# Mutating an antibody Fv against sulfur carrier protein ThiS

The target is sulfur carrier protein ThiS from Fodinibius: MKLIVNGEQVKTETDTLEQLLHTFELEDAEKGVAVAVNDAVVTKDKWPDYQLDEQDRVEIIRATQGG

The starting Fv, with heavy (H:) and light (L:) chains each numbered sequentially: VH: QVQLQESGPGLVKPSETLSLTCTVSGGSISEEFNYWGWIRQPPGKGLEWIGSIQSRGTTYYNPSLKSRVTISVDTSKNQFSLKMNSMTAADTAVYYCARQDFVIFDDPGPRLSILFPYWGQGTLVTVSS VL: QSALTQPPSVSGAPGQRVAISCTGSSANIGAGNIVHWYQQLPRTAPKLLIYGNNRRSSGVPDRFSGSQSGTSASLVITGLQPEDEADYFCQSSRISPRTVVFGTGTKVTVL

Here is the predicted structure of the unmutated complex.
Amino acid sequence: MKLIVNGEQVKTETDTLEQLLHTFELEDAEKGVAVAVNDAVVTKDKWPDYQLDEQDRVEIIRATQGG
Amino acid sequence: QVQLQESGPGLVKPSETLSLTCTVSGGSISEEFNYWGWIRQPPGKGLEWIGSIQSRGTTYYNPSLKSRVTISVDTSKNQFSLKMNSMTAADTAVYYCARQDFVIFDDPGPRLSILFPYWGQGTLVTVSS
Amino acid sequence: QSALTQPPSVSGAPGQRVAISCTGSSANIGAGNIVHWYQQLPRTAPKLLIYGNNRRSSGVPDRFSGSQSGTSASLVITGLQPEDEADYFCQSSRISPRTVVFGTGTKVTVL
Repeated sequence: MKLIVNGEQVKTETDTLEQLLHTFELEDAEKGVAVAVNDAVVTKDKWPDYQLDEQDRVEIIRATQGG
Repeated sequence: QVQLQESGPGLVKPSETLSLTCTVSGGSISEEFNYWGWIRQPPGKGLEWIGSIQSRGTTYYNPSLKSRVTISVDTSKNQFSLKMNSMTAADTAVYYCARQDFVIFDDPGPRLSILFPYWGQGTLVTVSS
Repeated sequence: QSALTQPPSVSGAPGQRVAISCTGSSANIGAGNIVHWYQQLPRTAPKLLIYGNNRRSSGVPDRFSGSQSGTSASLVITGLQPEDEADYFCQSSRISPRTVVFGTGTKVTVL
């Protein structure tokens, strides 16, 4: 599967958003991370079941929790 | 503590290209998932976002300026830069670099918002012949 | 070019309450947008004052408060002090299309 992660093309064998984020979060804690797929925010409770599609645009962002 | 400092010429002739650099200290520009922005303020007027760059190189531009703006990063120098072509008197302003952060809200549904918690001191750029 | 609308100026005596409105258009920010506020003292860079509609940045006194309803936001200063004399800017954003919009600015004068 080919994805676009923060503007870079990434080849991955992962199927879900949680699996993809695991490959990126080995150097970083999950705290303070927000994710958008195709410009729509995907909340953390949905990451395990969020199925990725070919050429999905994933934006990983450091974010502070608001209200 | 992250600190930002603008540098570049204070005077630009009409039709020429502005080139500004922002030096980041007290932190690394190459840290993943960070964003950096350029904002300008004409004398006595409001603030205008020019654009932002993500540490991996992806850029976002104000649609009204996009055709003449390029933002880039130099990780080896811990700097990011602004180039703006075809300068006119209307482009006379104080130019700020800033760190861009995000805040997320969950209610009524997930939303991201952009803010700028750290700013450089600003540099006045005058466009005059 | 788009901006959030703010009154050009407001004034009050020391100890009084002042309020600054910030109004977007549906073409610029849409309904329910999150608003941040910046204070700009004379000849200085803007400083983050209120973020996420109503949260004070570190070191900001509790006499500063923010609120948001619909397409409008408000910054309130109670117990107005001479050092509050500055320009104040609201700011919102959209993620897609990626945009950042600042308000027109309000000069607060302490009488």

All structures and binding outcomes described here are computed predictions, not measurements.

## Trial 1: H:F102L and H:D107E

Together, H:F102L and H:D107E in CDR-H3 are expected to reduce affinity sharply. In the starting design, H:F102 lies against target I61 and A63 and forms a backbone hydrogen bond with target T64, while H:D107 only grazes target G67. The variant cannot be placed reliably on the target, and this trial cannot separate the two mutations. The starting Fv remains the working design.

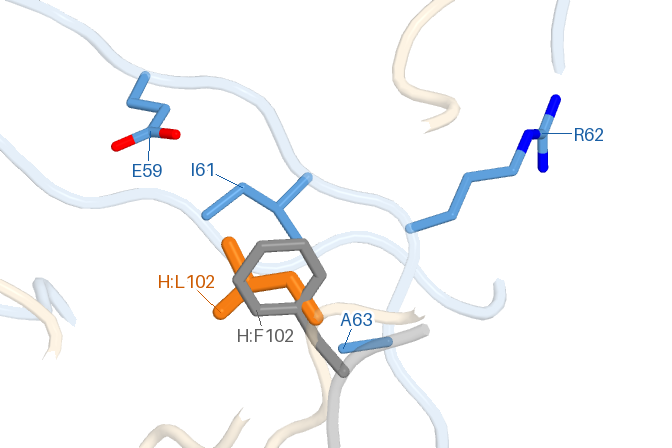
H:F102L overlaid on the earlier pose, with the old side chain in gray, the new one in orange and target E59, I61, R62 and A63 in blue. Dashes in these pictures mark polar contacts in a single prediction; some don't hold up in repeat predictions, and the text doesn't count them.

## Trial 2: H:T58S

H:T58S in CDR-H2 is expected to leave affinity about the same. Threonine hydrogen-bonds to the backbone of target N6. Serine keeps the hydroxyl but lacks the methyl group, and it only brushes target N6 and G7. This suggests that the hydrogen bond contributes little. The working design keeps threonine.

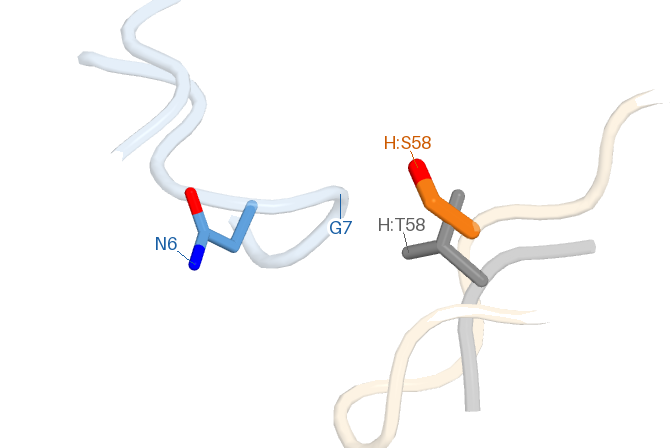
H:T58S beside target N6 and G7.

## Trial 3: H:I104Q

The CDR-H3 mutation H:I104Q is expected to enhance affinity. Isoleucine rests against target A63 and Q65, while its backbone pairs with those of target T64 and G66. Glutamine preserves the pairing and gives up the packing, and its backbone gains a hydrogen bond to target Q65. A polar side chain may better suit this largely polar C-terminal tail of the target. H:I104Q enters the working design.

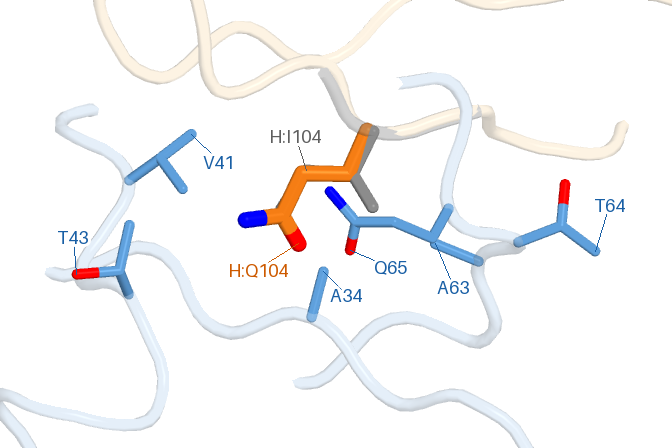
H:I104Q with target A63, T64 and Q65 among its neighbours.

## Trial 4: H:D106L

A large drop in affinity is predicted for H:D106L in CDR-H3. Aspartate hydrogen-bonds to target Q65, which the hydrocarbon side chain of leucine cannot do. The backbone bond to target G67 survives, but H:F33 loses its contact with target I61. The polar link to the tail probably helps position the loop, and aspartate stays.

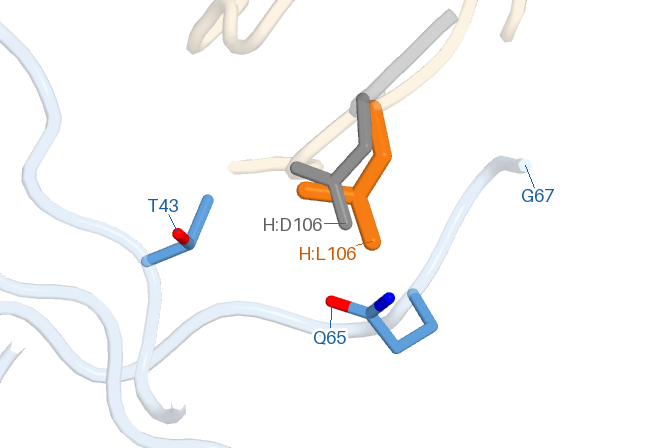
H:D106L near target T43, Q65 and G67.

## Trial 5: H:L112Y

H:L112Y, also in CDR-H3, is expected to reduce affinity greatly. Both side chains sit on the small hydrophobic patch of target A34 and V41. With tyrosine, however, H:P110 loses target V41, H:F33 loses target I61, and the hydrogen bond from L:S96 moves from the side chain of target D39 to its backbone. The larger ring seems to fit only by disturbing the surrounding interface. Leucine is retained.

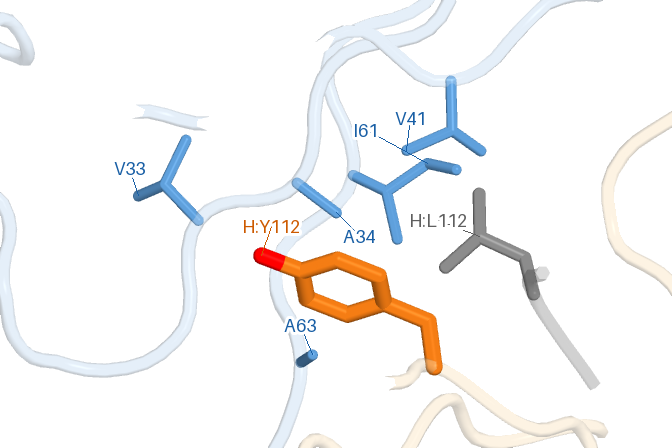
H:L112Y among target V33, A34, V41, I61 and A63.

## Trial 6: H:Y35L and L:R98K

Combining H:Y35L in CDR-H1 with L:R98K in CDR-L3 lowers predicted affinity steeply. H:Y35 hydrogen-bonds to target E59 and leans on target I61, whereas the shorter leucine makes no lasting contact. Lysine preserves the salt bridge from L:R98 to target E59. Elsewhere, H:R56 loses its salt bridge to target E8, and H:D107 gains a backbone bond to target G67.

Losing the tyrosine is the more obvious explanation, although neither mutation is tested alone. Both are discarded.

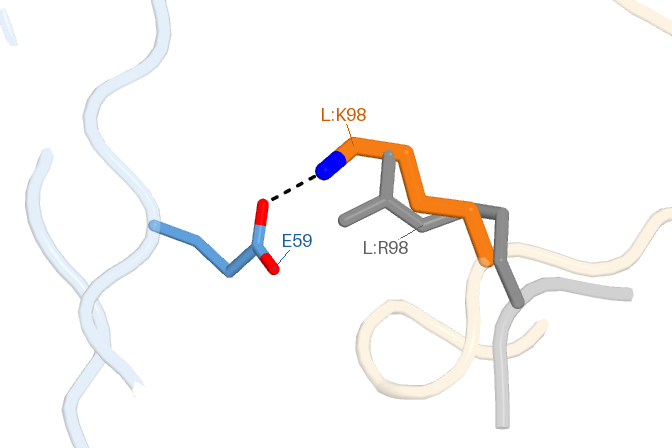
L:R98K beside target E59, with the old binder overlaid on the new pose.

## Trial 7: H:F102L

On its own, H:F102L is expected to reduce affinity severely. As in trial 1, no reliable bound arrangement emerges, so this mutation could account for that earlier result without H:D107E. Leucine is hydrophobic too, which suggests that target I61 and A63 call for the broad, flat face of an aromatic ring. The working design is unchanged.

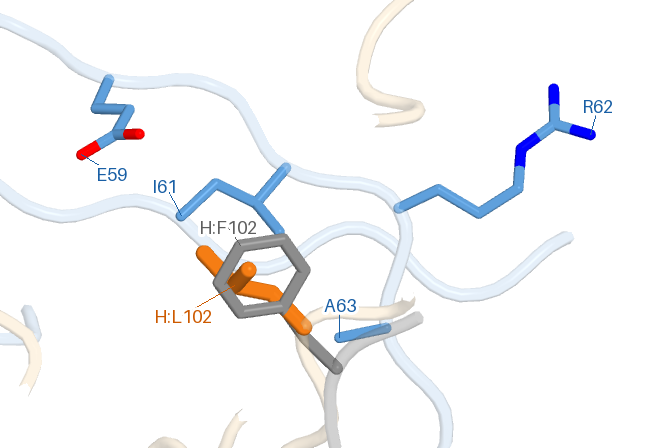
H:F102L overlaid on the earlier pose, near target E59, I61, R62 and A63.

## Trial 8: H:F33L and H:T58Q

The pair H:F33L and H:T58Q is expected to reduce affinity. In CDR-H1, H:F33 covers target L26, I60 and I61 and shares a backbone hydrogen bond with target R62. Leucine touches only I60 and R62 and lacks that bond. H:Q58 lies against target N6 and G7 without threonine's hydrogen bond, and the salt bridge from H:R56 to target E8 disappears.

Reduced hydrophobic coverage is a plausible cause, but the effects cannot be separated. Neither mutation is kept.

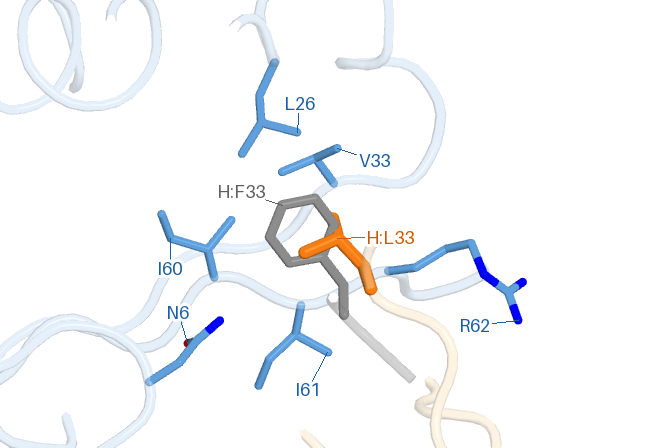
H:F33L with target L26, I60, I61 and R62 nearby.

## Trial 9: H:D107P

With H:D107P, expected affinity falls substantially. Aspartate and proline both merely skim target G67, so direct contacts do not explain the result, though H:F33 also loses target I61. Proline restricts the backbone and removes its amide hydrogen, which may distort CDR-H3. Aspartate stays.

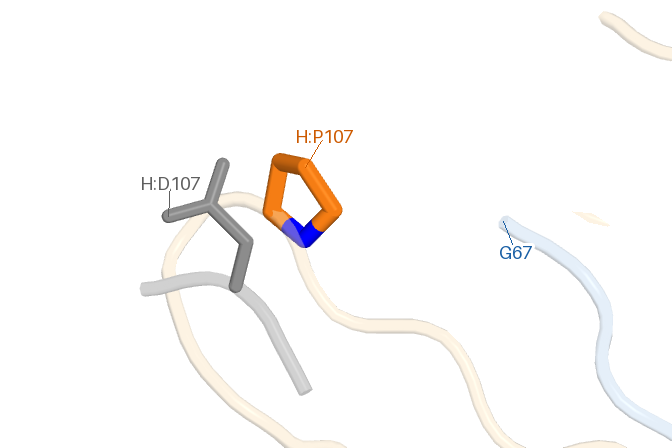
H:D107P near target G67, with the old binder overlaid on the new pose.

## Trial 10: H:F102Y

Adding a hydroxyl through H:F102Y is expected to enhance affinity. Like phenylalanine, tyrosine covers target I61 and A63 and keeps the backbone bond to target T64. This fits a need for an aromatic ring, but no new contact explains the gain. H:F102Y joins the working design.

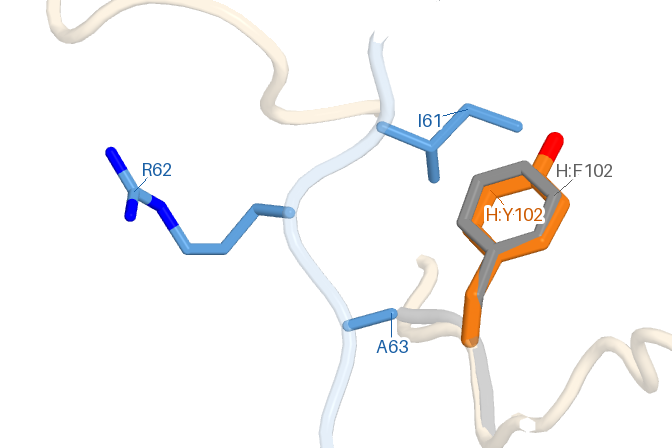
H:F102Y beside target I61, R62 and A63.

## Trial 11: H:V103I and L:I95F

Predicted affinity rises when H:V103I and L:I95F are made together. In CDR-H3, valine only brushes target T64, Q65 and G66, while the longer isoleucine settles against G66. In CDR-L3, L:I95 has no stable contact, but phenylalanine reaches target A36, D39 and I61.

Both larger side chains appear to fill unused space, so either or both may supply the gain. Both are carried forward.

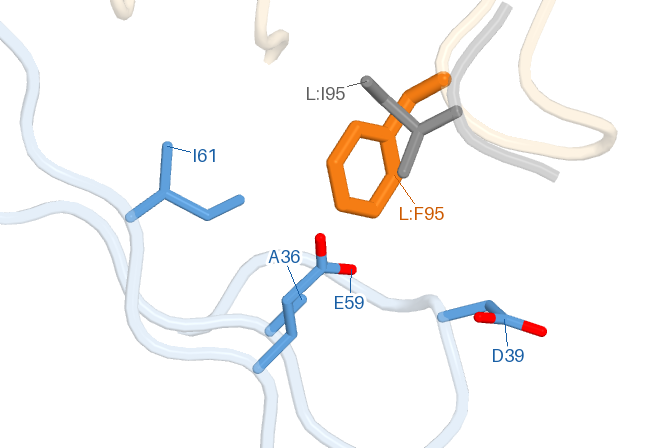
L:I95F among target A36, D39, E59 and I61.

## Trial 12: H:I103Y

H:I103Y is expected to reduce affinity. Tyrosine keeps the contact with target G66 and adds one with target T64, while H:Q104 now rests against target Q65. The added contacts do not explain the loss. One possibility is that a β-branched residue such as isoleucine better supports the extended backbone that pairs with the target's tail. Isoleucine remains.

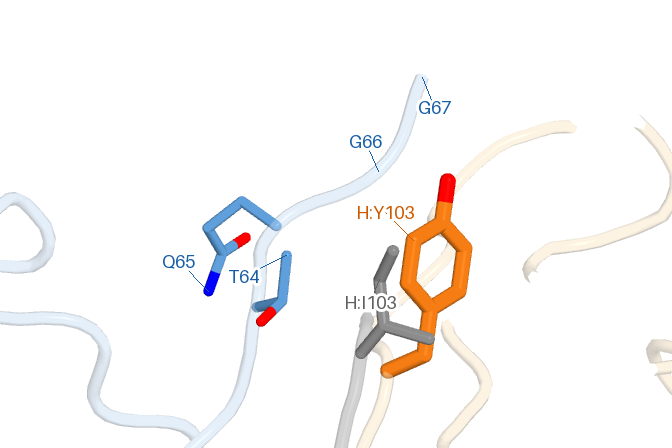
H:I103Y along target T64, Q65, G66 and G67.

## Trial 13: H:L112R and L:R55N

Making H:L112R alongside L:R55N is expected to reduce affinity drastically. In the working design, H:L112 covers target A34 and V41, while L:R55 in CDR-L2 lies against target G66 and hydrogen-bonds to its backbone. The variant has no dependable placement on the target. A charge on the hydrophobic patch could be costly, and asparagine may be too short to reach the tail. Neither mutation is adopted.

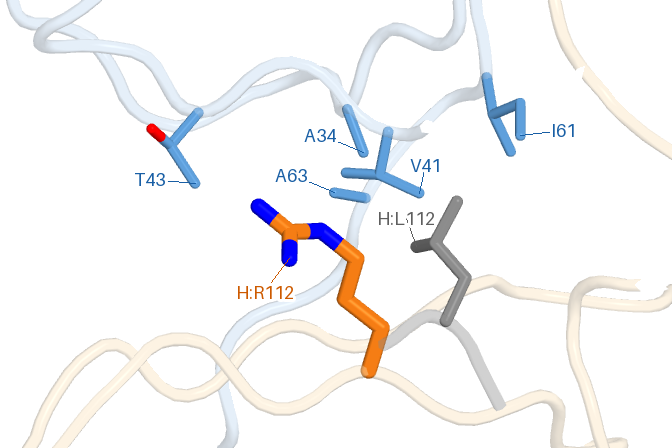
H:L112R with target A34, V41, T43, I61 and A63.

## Trial 14: H:Q104V and H:D107L

Lower affinity is predicted for H:Q104V with H:D107L. Valine keeps the backbone bonds to target T64 and G66 and adds packing against target Q65. Leucine, like aspartate, hardly meets target G67, and the backbone of H:E32 gains a hydrogen bond to target R62.

These contacts offer no clear cause. A preference for a polar side chain at H:104 would agree with trial 3, but H:D107L could also be responsible. The working design stays as it is.

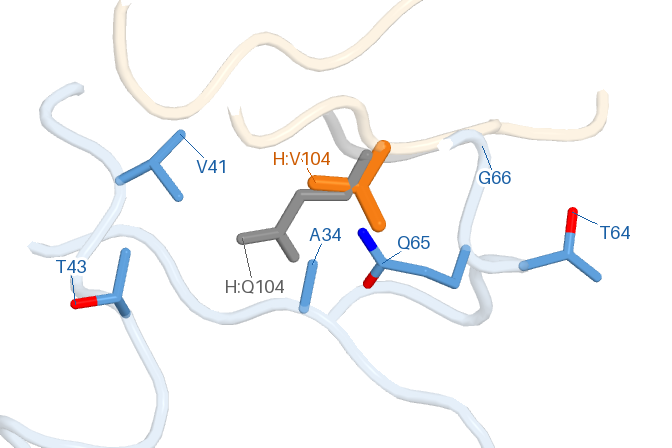
H:Q104V with target T64, Q65 and G66 among its neighbours.

## Trial 15: H:Q54Y

H:Q54Y in CDR-H2 is expected to make little difference to affinity. Either side chain rests against target N6. H:T58 loses its hydrogen bond to that residue's backbone, while H:D106 gains contact with target T43. As in trial 2, the bond to target N6 appears dispensable. Glutamine is kept.

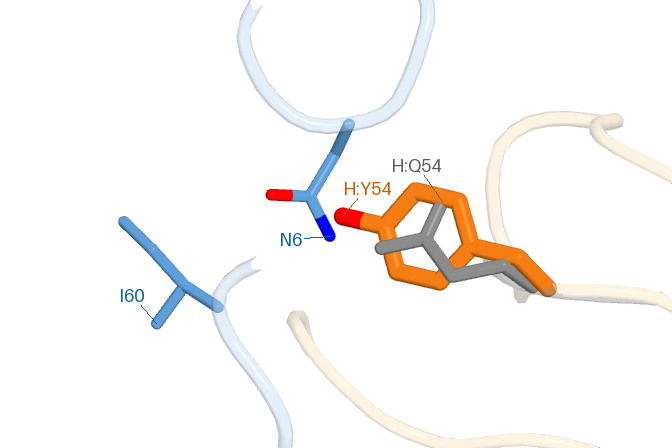
H:Q54Y near target N6 and I60.

## Trial 16: H:Y102F

The reversion H:Y102F leaves expected affinity essentially unchanged. The contacts with target I61, A63 and T64 persist, and L:F95 additionally touches target E59. The advantage of tyrosine in trial 10 may therefore depend on the surrounding sequence, and the ring seems to matter more than the hydroxyl. The working design keeps tyrosine.

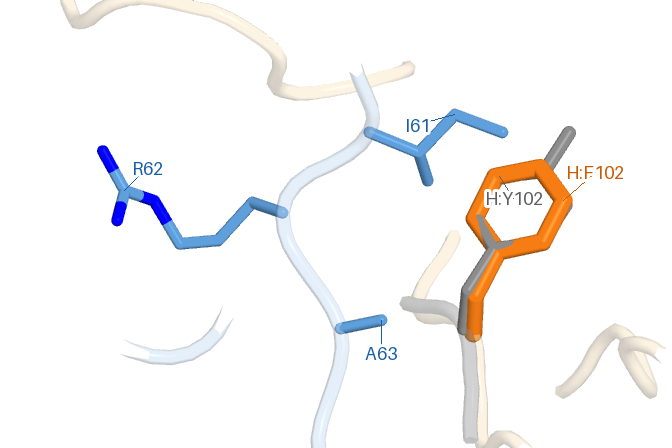
H:Y102F beside target I61, R62 and A63.

## The final design

The best design carries H:F102Y, H:V103I, H:I104Q and L:I95F. Together they are expected to enhance affinity greatly over the starting Fv, and the interface is predicted with confidence.

Its sequence is: VH: QVQLQESGPGLVKPSETLSLTCTVSGGSISEEFNYWGWIRQPPGKGLEWIGSIQSRGTTYYNPSLKSRVTISVDTSKNQFSLKMNSMTAADTAVYYCARQDYIQFDDPGPRLSILFPYWGQGTLVTVSS VL: QSALTQPPSVSGAPGQRVAISCTGSSANIGAGNIVHWYQQLPRTAPKLLIYGNNRRSSGVPDRFSGSQSGTSASLVITGLQPEDEADYFCQSSRFSPRTVVFGTGTKVTVL

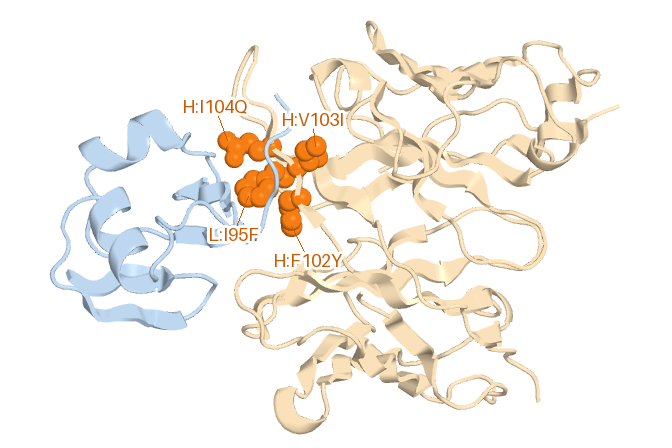
The final complex, with the target in pale blue, the binder in pale orange and the mutated side chains as orange spheres.

## What ThiS wants from a binder

The predictions favor a CDR-H3 whose backbone pairs with the target's tail at T64, G66 and G67. Along this loop, they favor an aromatic ring at H:102 over target I61 and A63, isoleucine over tyrosine at H:103, glutamine at H:104, and aspartate at H:106 to bond with target Q65. Leucine at H:112 suits the patch at target A34 and V41.

Around that loop, the favored design sets aromatic H:F33, H:Y35 and L:F95 against target I61 and its neighbours. H:Y35, H:Y60 and L:R98 give target E59 polar partners, and H:R56 pairs with target E8. Support for these residues is less direct, since it comes from paired mutations or modelled contacts alone. H:54 and H:58, near target N6, appear more tolerant.

The predictions argue against leucine at H:102 or H:106, proline at H:107 and a bulky ring at H:112. They also caution against choosing a side chain merely because it touches more of the target, since added contacts can accompany lower predicted affinity.